Student: The target is the phage tail assembly chaperone (TAC) from Halobacteroidaceae: MRTIQIGNKELGLRATPLALLYYRQEFDEDLIEDLVSLQDMAKMADGDFSGFDSVKILQICYAMNKADNFGKQFHGFEKWLSELESIDFADENFMMNVIEEASDGFFRSAANGGNPKLKGK

The starting binder is a nanobody, numbered sequentially rather than by an antibody scheme: EVQLVESGGGLVQAGGSLRLSCAASGFTVGDNRMGWYRQAPGKQRVVVASILGAGFKYYPDSVKGRFTISRDNAKNTVYLQMNSLKPEDTAVYYCAKVDPEGPNYKYHWGQGTQVTVSS

Computed backbone of the complex, before any changes:
Amino acid sequence: MRTIQIGNKELGLRATPLALLYYRQEFDEDLIEDLVSLQDMAKMADGDFSGFDSVKILQICYAMNKADNFGKQFHGFEKWLSELESIDFADENFMMNVIEEASDGFFRSAANGGNPKLKGK
Amino acid sequence: EVQLVESGGGLVQAGGSLRLSCAASGFTVGDNRMGWYRQAPGKQRVVVASILGAGFKYYPDSVKGRFTISRDNAKNTVYLQMNSLKPEDTAVYYCAKVDPEGPNYKYHWGQGTQVTVSS
């Protein structure tokens, strides 16, 4: 679990099985496959992820924020986006924080210095 | 106890290369977010490279293509390879371990190593 700062908002993020479900429900995509794709693209660019799809990062952030709010009413992705202040995608910390929480939660078995692989895949 | 010791700084001519090392103790570099930062006289400390435990890397545009962060987990050491150095790269370079602590981050800094690039 991690908290990130966006403008004056703090968003809690949880990389749990609920985030996988919410990602599928909202986007009809697989969060784990999308993380693997991001990692593969970064490796082909020598670790540089400056060309990442910013919407994909926000979708991962949304699913983990919704998971952190389990049991509460929660907005759909568009409404959730409309309530965020401006995000600086050139800022190191936003993108690294989202990826770090997701990677730590879903790639734990490979996290200590190897090429991470999906647990259970 | 977290300790970070930078080495490899020095005087180099423009166009030259240096490799900085950051020997870490008290934690495992491969499990943590690590970064290189620099501070020129009278300026704020700014990032020049960072790496996540999962291997994702970040570089600002000012150094992209010239600087490479890497690590050797067996030696518990982080490196910064600096190529095509310019006078504007002159600064004290710091290694950092970056810990999430709620909405704010805690940086554990080394003592720094001076890099001077002459024209």

Where does it sit?

Tutor: Mainly on the target helix carrying Glu92, Asn93, Met96, Asn97, Ile99 and Glu100. The binder's Arg33 meets the polar residues, CDR2 covers the hydrophobic ones, and CDR3 reaches the target's N-terminal strands. All the structures and changes in binding here are predictions, not measurements.

Student: The first trial is G53I+K57T, in CDR2. Gly53 grazes target Ala111, while Lys57 shares a backbone hydrogen bond with target Gly47. What happens?

Tutor: The pair is predicted to diminish binding greatly, and no reliable pose emerges. Either branched side chain might distort the loop, but their effects cannot be separated.

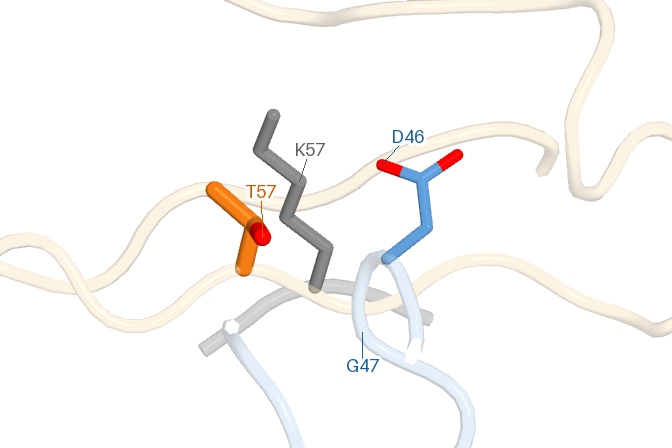
K57T beside target Asp46 and Gly47, with the old side chain gray, the new one orange and target residues blue. Here and below, any dashes link polar atoms that lie close in one sampled model; some don't hold up in repeat predictions, and the text doesn't count them.

Student: What about G53A alone, at that glycine near target Ala111?

Tutor: It is a better predicted binder and becomes the current lead. Ala53 makes no lasting target contact, so perhaps its small methyl group steadies the loop.

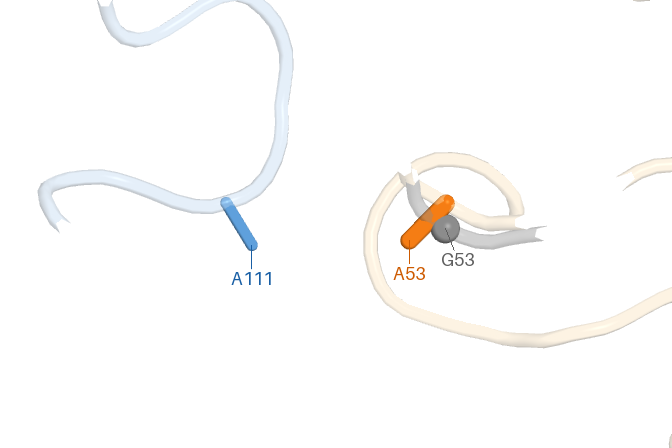
G53A with target Ala111.

Student: Y59N replaces a CDR2 tyrosine resting on target Asp48. How does it fare?

Tutor: It is predicted to be harmful. Asn59 only brushes Asp48, and binder Lys57 loses a salt bridge to target Asp46. The ring may help hold this stretch against the target loop.

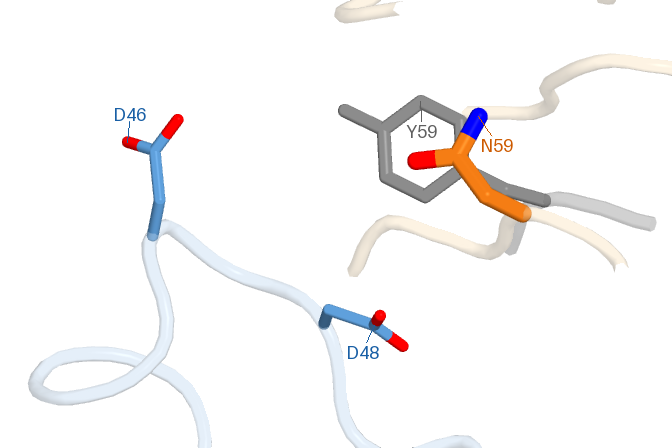
Y59N with target Asp46 and Asp48.

Student: Next is D31E+A54K. Asp31 in CDR1 skims target Ala111 and Asn112, and Ala54 in CDR2 skims target Gln39 and Ser103.

Tutor: This is a poorer predicted binder, although Lys54 lies against target Ser103 and forms a salt bridge with Asp104. The binder's Glu31 finds no steady partner.

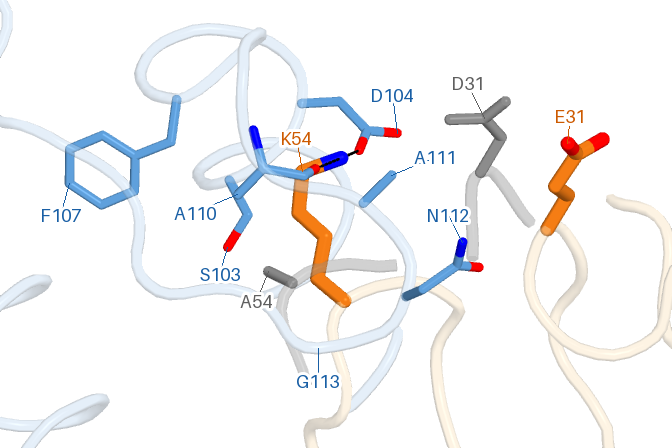
D31E+A54K with target Ser103, Asp104, Ala111 and Asn112.

Student: And A54K by itself, replacing that lightly engaged alanine?

Tutor: It is predicted to diminish binding too. Lys54 still meets target Ser103, but binder Ser50 loses its hydrogen bond to target Glu92. A long side chain here may unsettle CDR2.

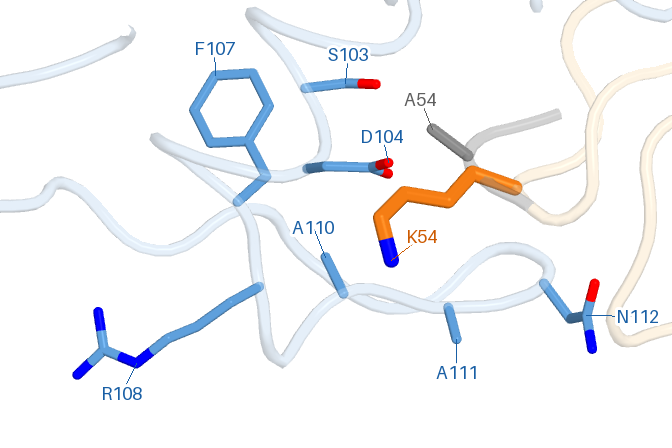
A54K with target Ser103, Asp104 and Phe107.

Student: And D31E by itself, near target Ala111 and Asn112?

Tutor: It is predicted to be harmless but no real help, so it is not kept. Glu31 just grazes Ala111, probably leaving the same charge at the rim.

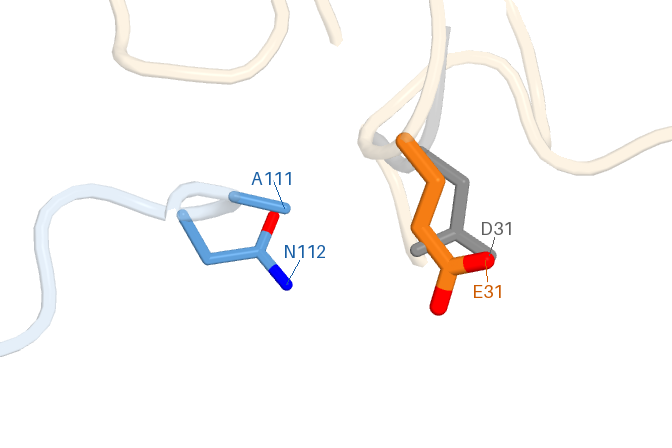
D31E with target Ala111 and Asn112.

Student: What of Y58F+Y105N? Tyr58 in CDR2 hydrogen-bonds to the backbone of target Ala90 and leans on Glu92 and Met96. Tyr105 in CDR3 rests against target Asn97 and hydrogen-bonds to it.

Tutor: Together they are predicted to boost binding greatly, and both join G53A in the current lead. The pose shifts, with Phe58 lying against target Ala90, Asp91, Glu92 and Met96. Binder Asn105 hydrogen-bonds to target Arg2, Asn93 and Asn97, while binder Pro103 gains target Ile4 and Gln5. The smaller side chains may allow a closer fit, though neither substitution can take the credit alone.

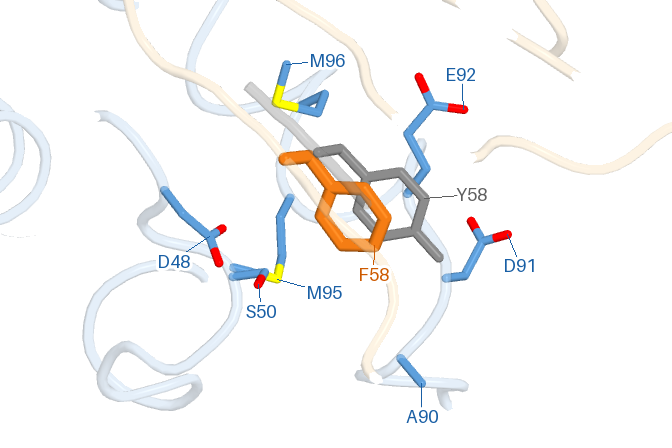
Y58F with target Ala90, Asp91, Glu92 and Met96.

Student: Then comes D31E+L52N. Asp31 now brushes target Arg108 and Asn115, and Leu52 in CDR2 covers target Met96, Ile99 and Glu100.

Tutor: The result is a far poorer predicted binder. Glu31 has no stable contact. Asn52 keeps target Met96 and hydrogen-bonds to Glu100 but leaves Ile99, and binder Arg33 and Ser50 lose their bonds to target Glu92. Since D31E is neutral in the earlier design, a polar amide on this hydrophobic patch is the likelier cause.

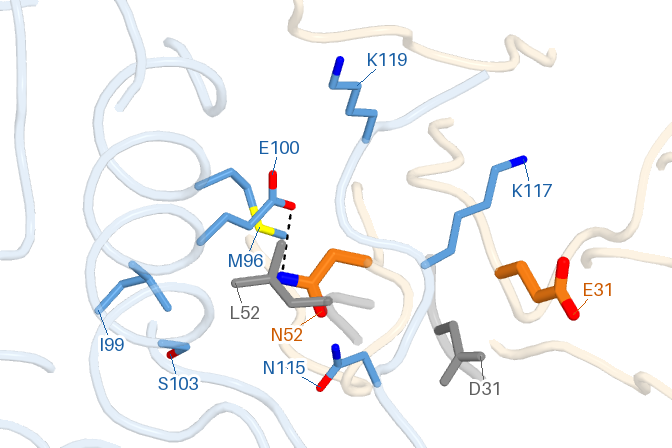
D31E+L52N with target Met96, Ile99, Glu100 and Asn115.

Student: N105I replaces the asparagine bonded to target Arg2, Asn93 and Asn97. What follows?

Tutor: It is predicted to be very harmful. Ile105 merely sits against Asn93, the pose moves, and binder Pro100 and Gly102 let go of target Arg2. The amide's hydrogen bonds seem to anchor CDR3.

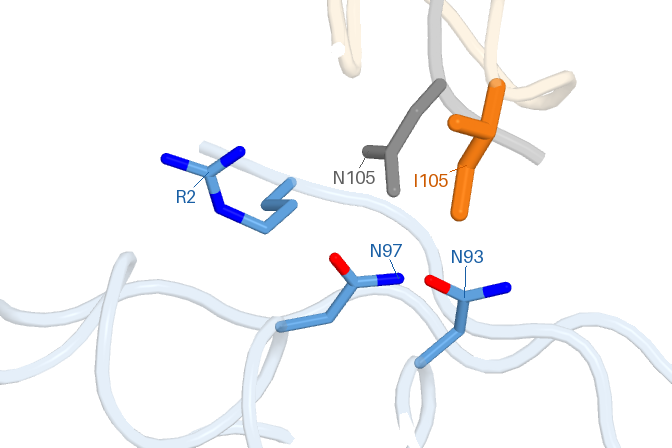
N105I with target Arg2, Asn93 and Asn97.

Student: How about R33S+I51M? Arg33 in CDR1 forms a salt bridge with target Glu92, hydrogen-bonds to Asn93 and Asn97, and touches Glu100. Ile51 in CDR2 hardly reaches target Met96.

Tutor: They are predicted to diminish binding sharply, leaving no dependable pose. Serine is probably too short to replace arginine's network, although I51M may contribute.

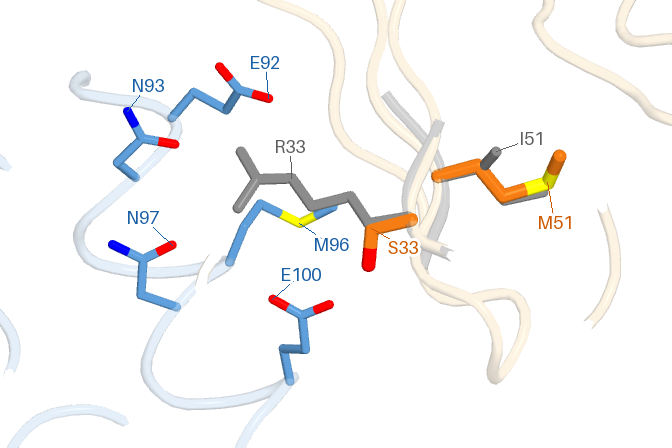
R33S+I51M laid onto the earlier design's pose, with target Glu92, Asn93, Met96 and Asn97.

Student: In K57H+G102Q, both original residues make backbone hydrogen bonds: Lys57 to target Gly47, and Gly102 in CDR3 to target Arg2.

Tutor: That variant is a much poorer predicted binder. In a shifted pose, His57 only skims target Ala42 and Met96, and Gln102 rests on target Thr3. Both bonds vanish, suggesting that side chains matter even where the backbone makes the contact.

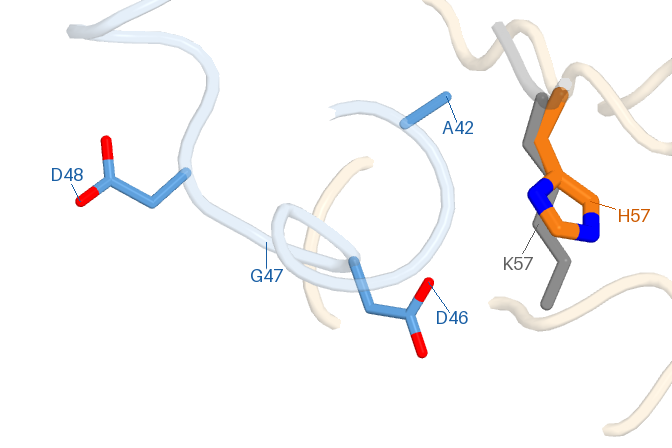
K57H with target Ala42, Asp46, Gly47 and Asp48.

Student: And N32G+S50M? Asn32 in CDR1 has no regular target partner, while Ser50 in CDR2 hydrogen-bonds to target Glu92.

Tutor: The combination is predicted to be harmful. Met50 presses on target Glu92 and Met96, the pose changes, and binder Arg33 and Tyr37 lose their bonds to Glu92. Methionine may crowd this polar cluster, though the new glycine could also loosen CDR1.

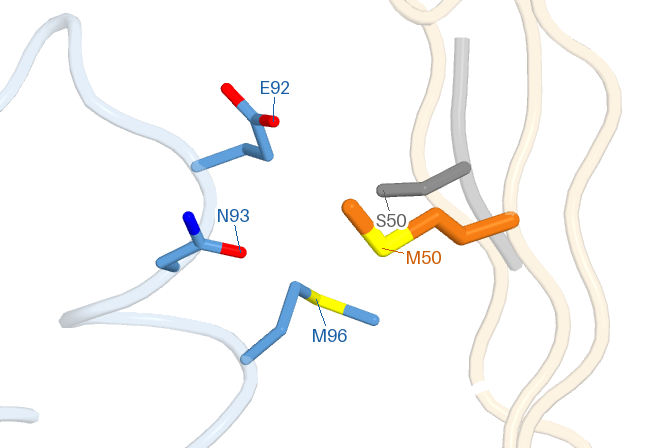
S50M with target Glu92, Asn93 and Met96.

Student: T28Q+N105I changes a CDR1 threonine without steady target contact, plus the asparagine that bonds to target Arg2, Asn93 and Asn97.

Tutor: It is predicted to diminish binding severely. Gln28 stays unengaged, Ile105 contacts only target Asn93, and binder Pro103 leaves target Ile4 and Gln5. Given its effect alone, N105I is probably explanation enough.

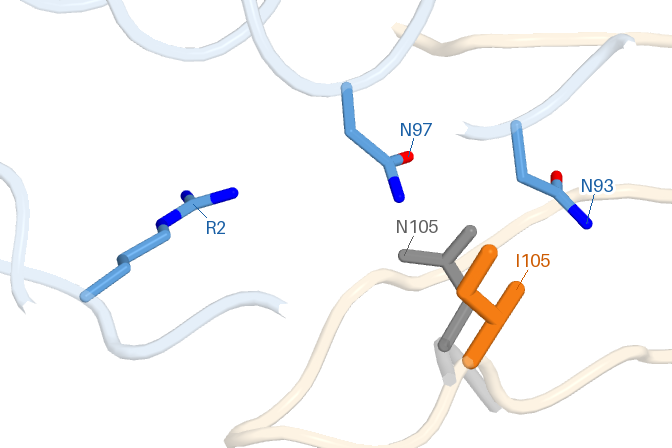
N105I with target Arg2, Asn93 and Asn97.

Student: What does L52I do, where leucine covers target Met96, Ile99 and Glu100?

Tutor: It is predicted to be helpful and enters the current lead. Ile52 covers the same residues. Binder Arg33 gains target Met96, binder Phe56 gains target Ala42, and the backbone of binder Pro103 bonds to target Asn97, although CDR3's hydrogen bonds to target Arg2 disappear. A differently shaped hydrophobic side chain may let its neighbours settle better.

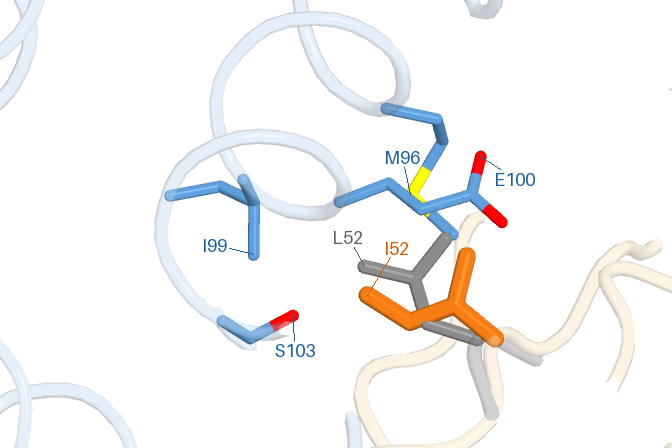
L52I with target Met96, Ile99 and Glu100.

Student: R33K+I52R replaces that isoleucine on the hydrophobic patch, along with the arginine now bridging target Glu92 and Glu100.

Tutor: This is a far poorer predicted binder, with no trustworthy pose. Lysine keeps the charge but may lack arginine's hydrogen-bonding reach, while Arg52 would bring charge onto a greasy surface. Either could be responsible.

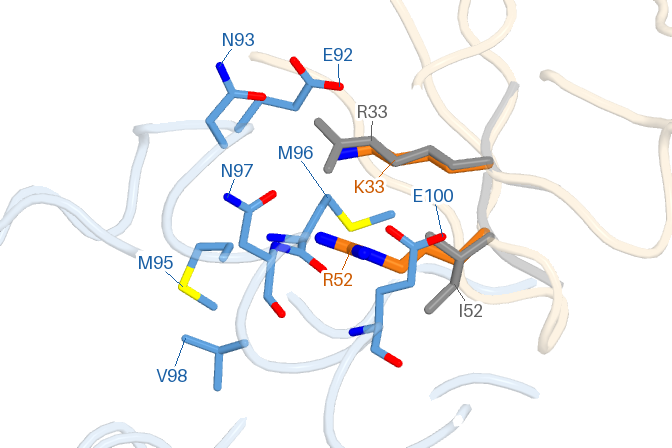
R33K+I52R laid onto the earlier design's pose, with target Glu92, Met96 and Glu100.

Student: What about D31W? The backbone of Asp31 now hydrogen-bonds to target Arg108.

Tutor: It is predicted to be strongly harmful. Trp31 lies on target Asn115 and Pro116 instead, and binder Pro103 loses target Ile4 and Asn97. As glutamate is tolerated earlier, the trouble may be bulk or the missing negative charge.

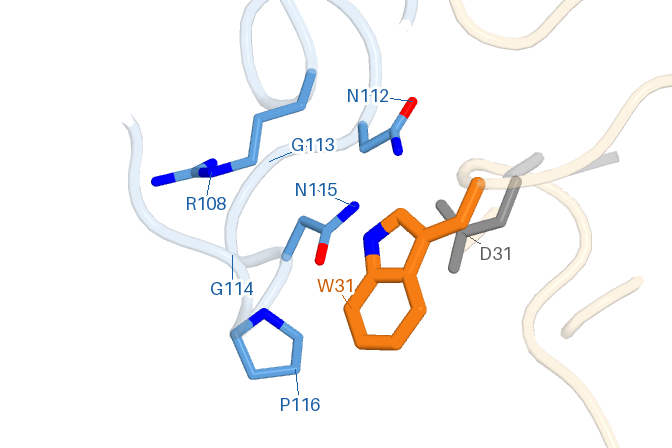
D31W with target Arg108, Asn115 and Pro116.

Student: Next is F58W+N105D. Phe58 lies across target Ala90, Asp91, Glu92 and Met96, and Asn105 bonds to target Asn93 and Asn97.

Tutor: These substitutions are predicted to diminish binding greatly. Trp58 keeps the ring's contacts and adds the target's Ser50, but Asp105 scarcely reaches the target asparagines. Aspartate's inability to donate side-chain hydrogen bonds may matter, as may the larger ring.

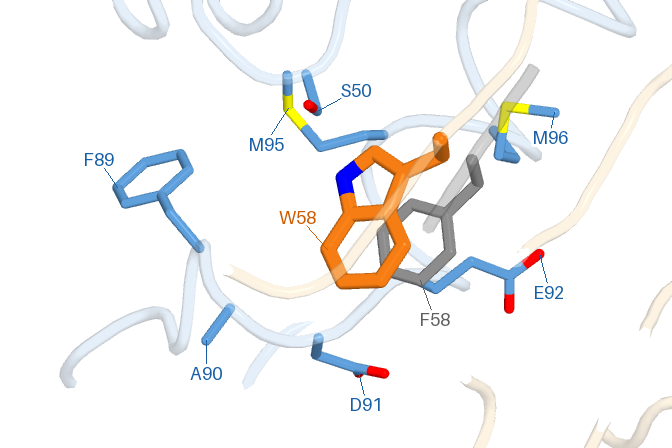
F58W with target Ser50, Ala90, Asp91, Glu92 and Met96.

Student: And R33N, at the arginine engaging target Glu92, Asn93, Met96, Asn97 and Glu100?

Tutor: It is predicted to be very harmful, and no convincing pose remains. This trial isolates position 33, suggesting that a short, neutral side chain cannot span those partners.

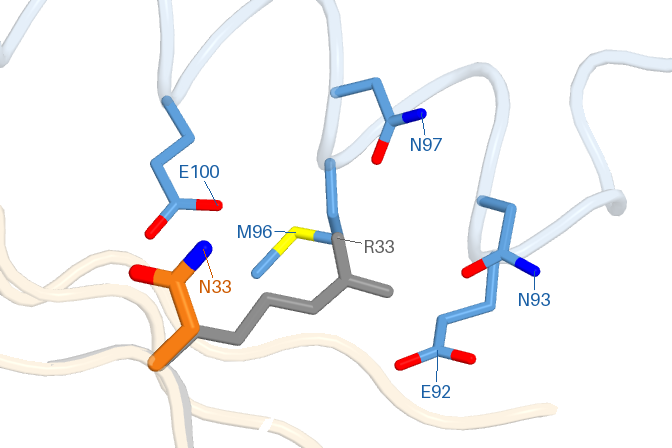
R33N laid onto the earlier design's pose, with target Glu92, Asn93, Asn97 and Glu100.

Student: Which design comes out best?

Tutor: The one with L52I+G53A+Y58F+Y105N, a far better predicted binder than the start, with a confidently modelled interface: EVQLVESGGGLVQAGGSLRLSCAASGFTVGDNRMGWYRQAPGKQRVVVASIIAAGFKFYPDSVKGRFTISRDNAKNTVYLQMNSLKPEDTAVYYCAKVDPEGPNNKYHWGQGTQVTVSS

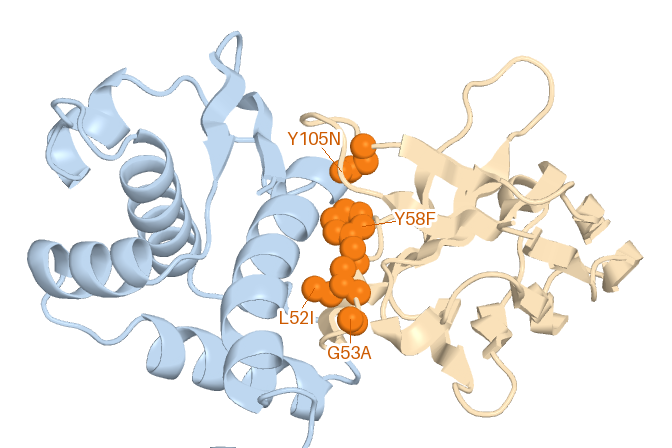
The final complex, with the target pale blue, the binder pale orange and the side chains that differ from the start as orange spheres.

Student: So what does this target want from a binder?

Tutor: The predictions favor arginine at binder position 33, spanning target Glu92 and Glu100, with binder Ser50 and Tyr37 also bonding to Glu92. They favor hydrophobic Ile52, Phe56 and Phe58 on the binder around target Met96 and Ile99, and a small neutral amide at 105 facing target Asn93 and Asn97. In CDR2, they favor alanines at 53 and 54 and keeping Lys57 and Tyr59.

They argue against shortening Arg33 or placing tryptophan at 31, lysine at 54 or isoleucine at 105. Less certainly, because those substitutions come in pairs, they disfavor polar residues at 52, bulk at 50 and an acid at 105. New contacts at the rim appear not to repay disturbing the central network.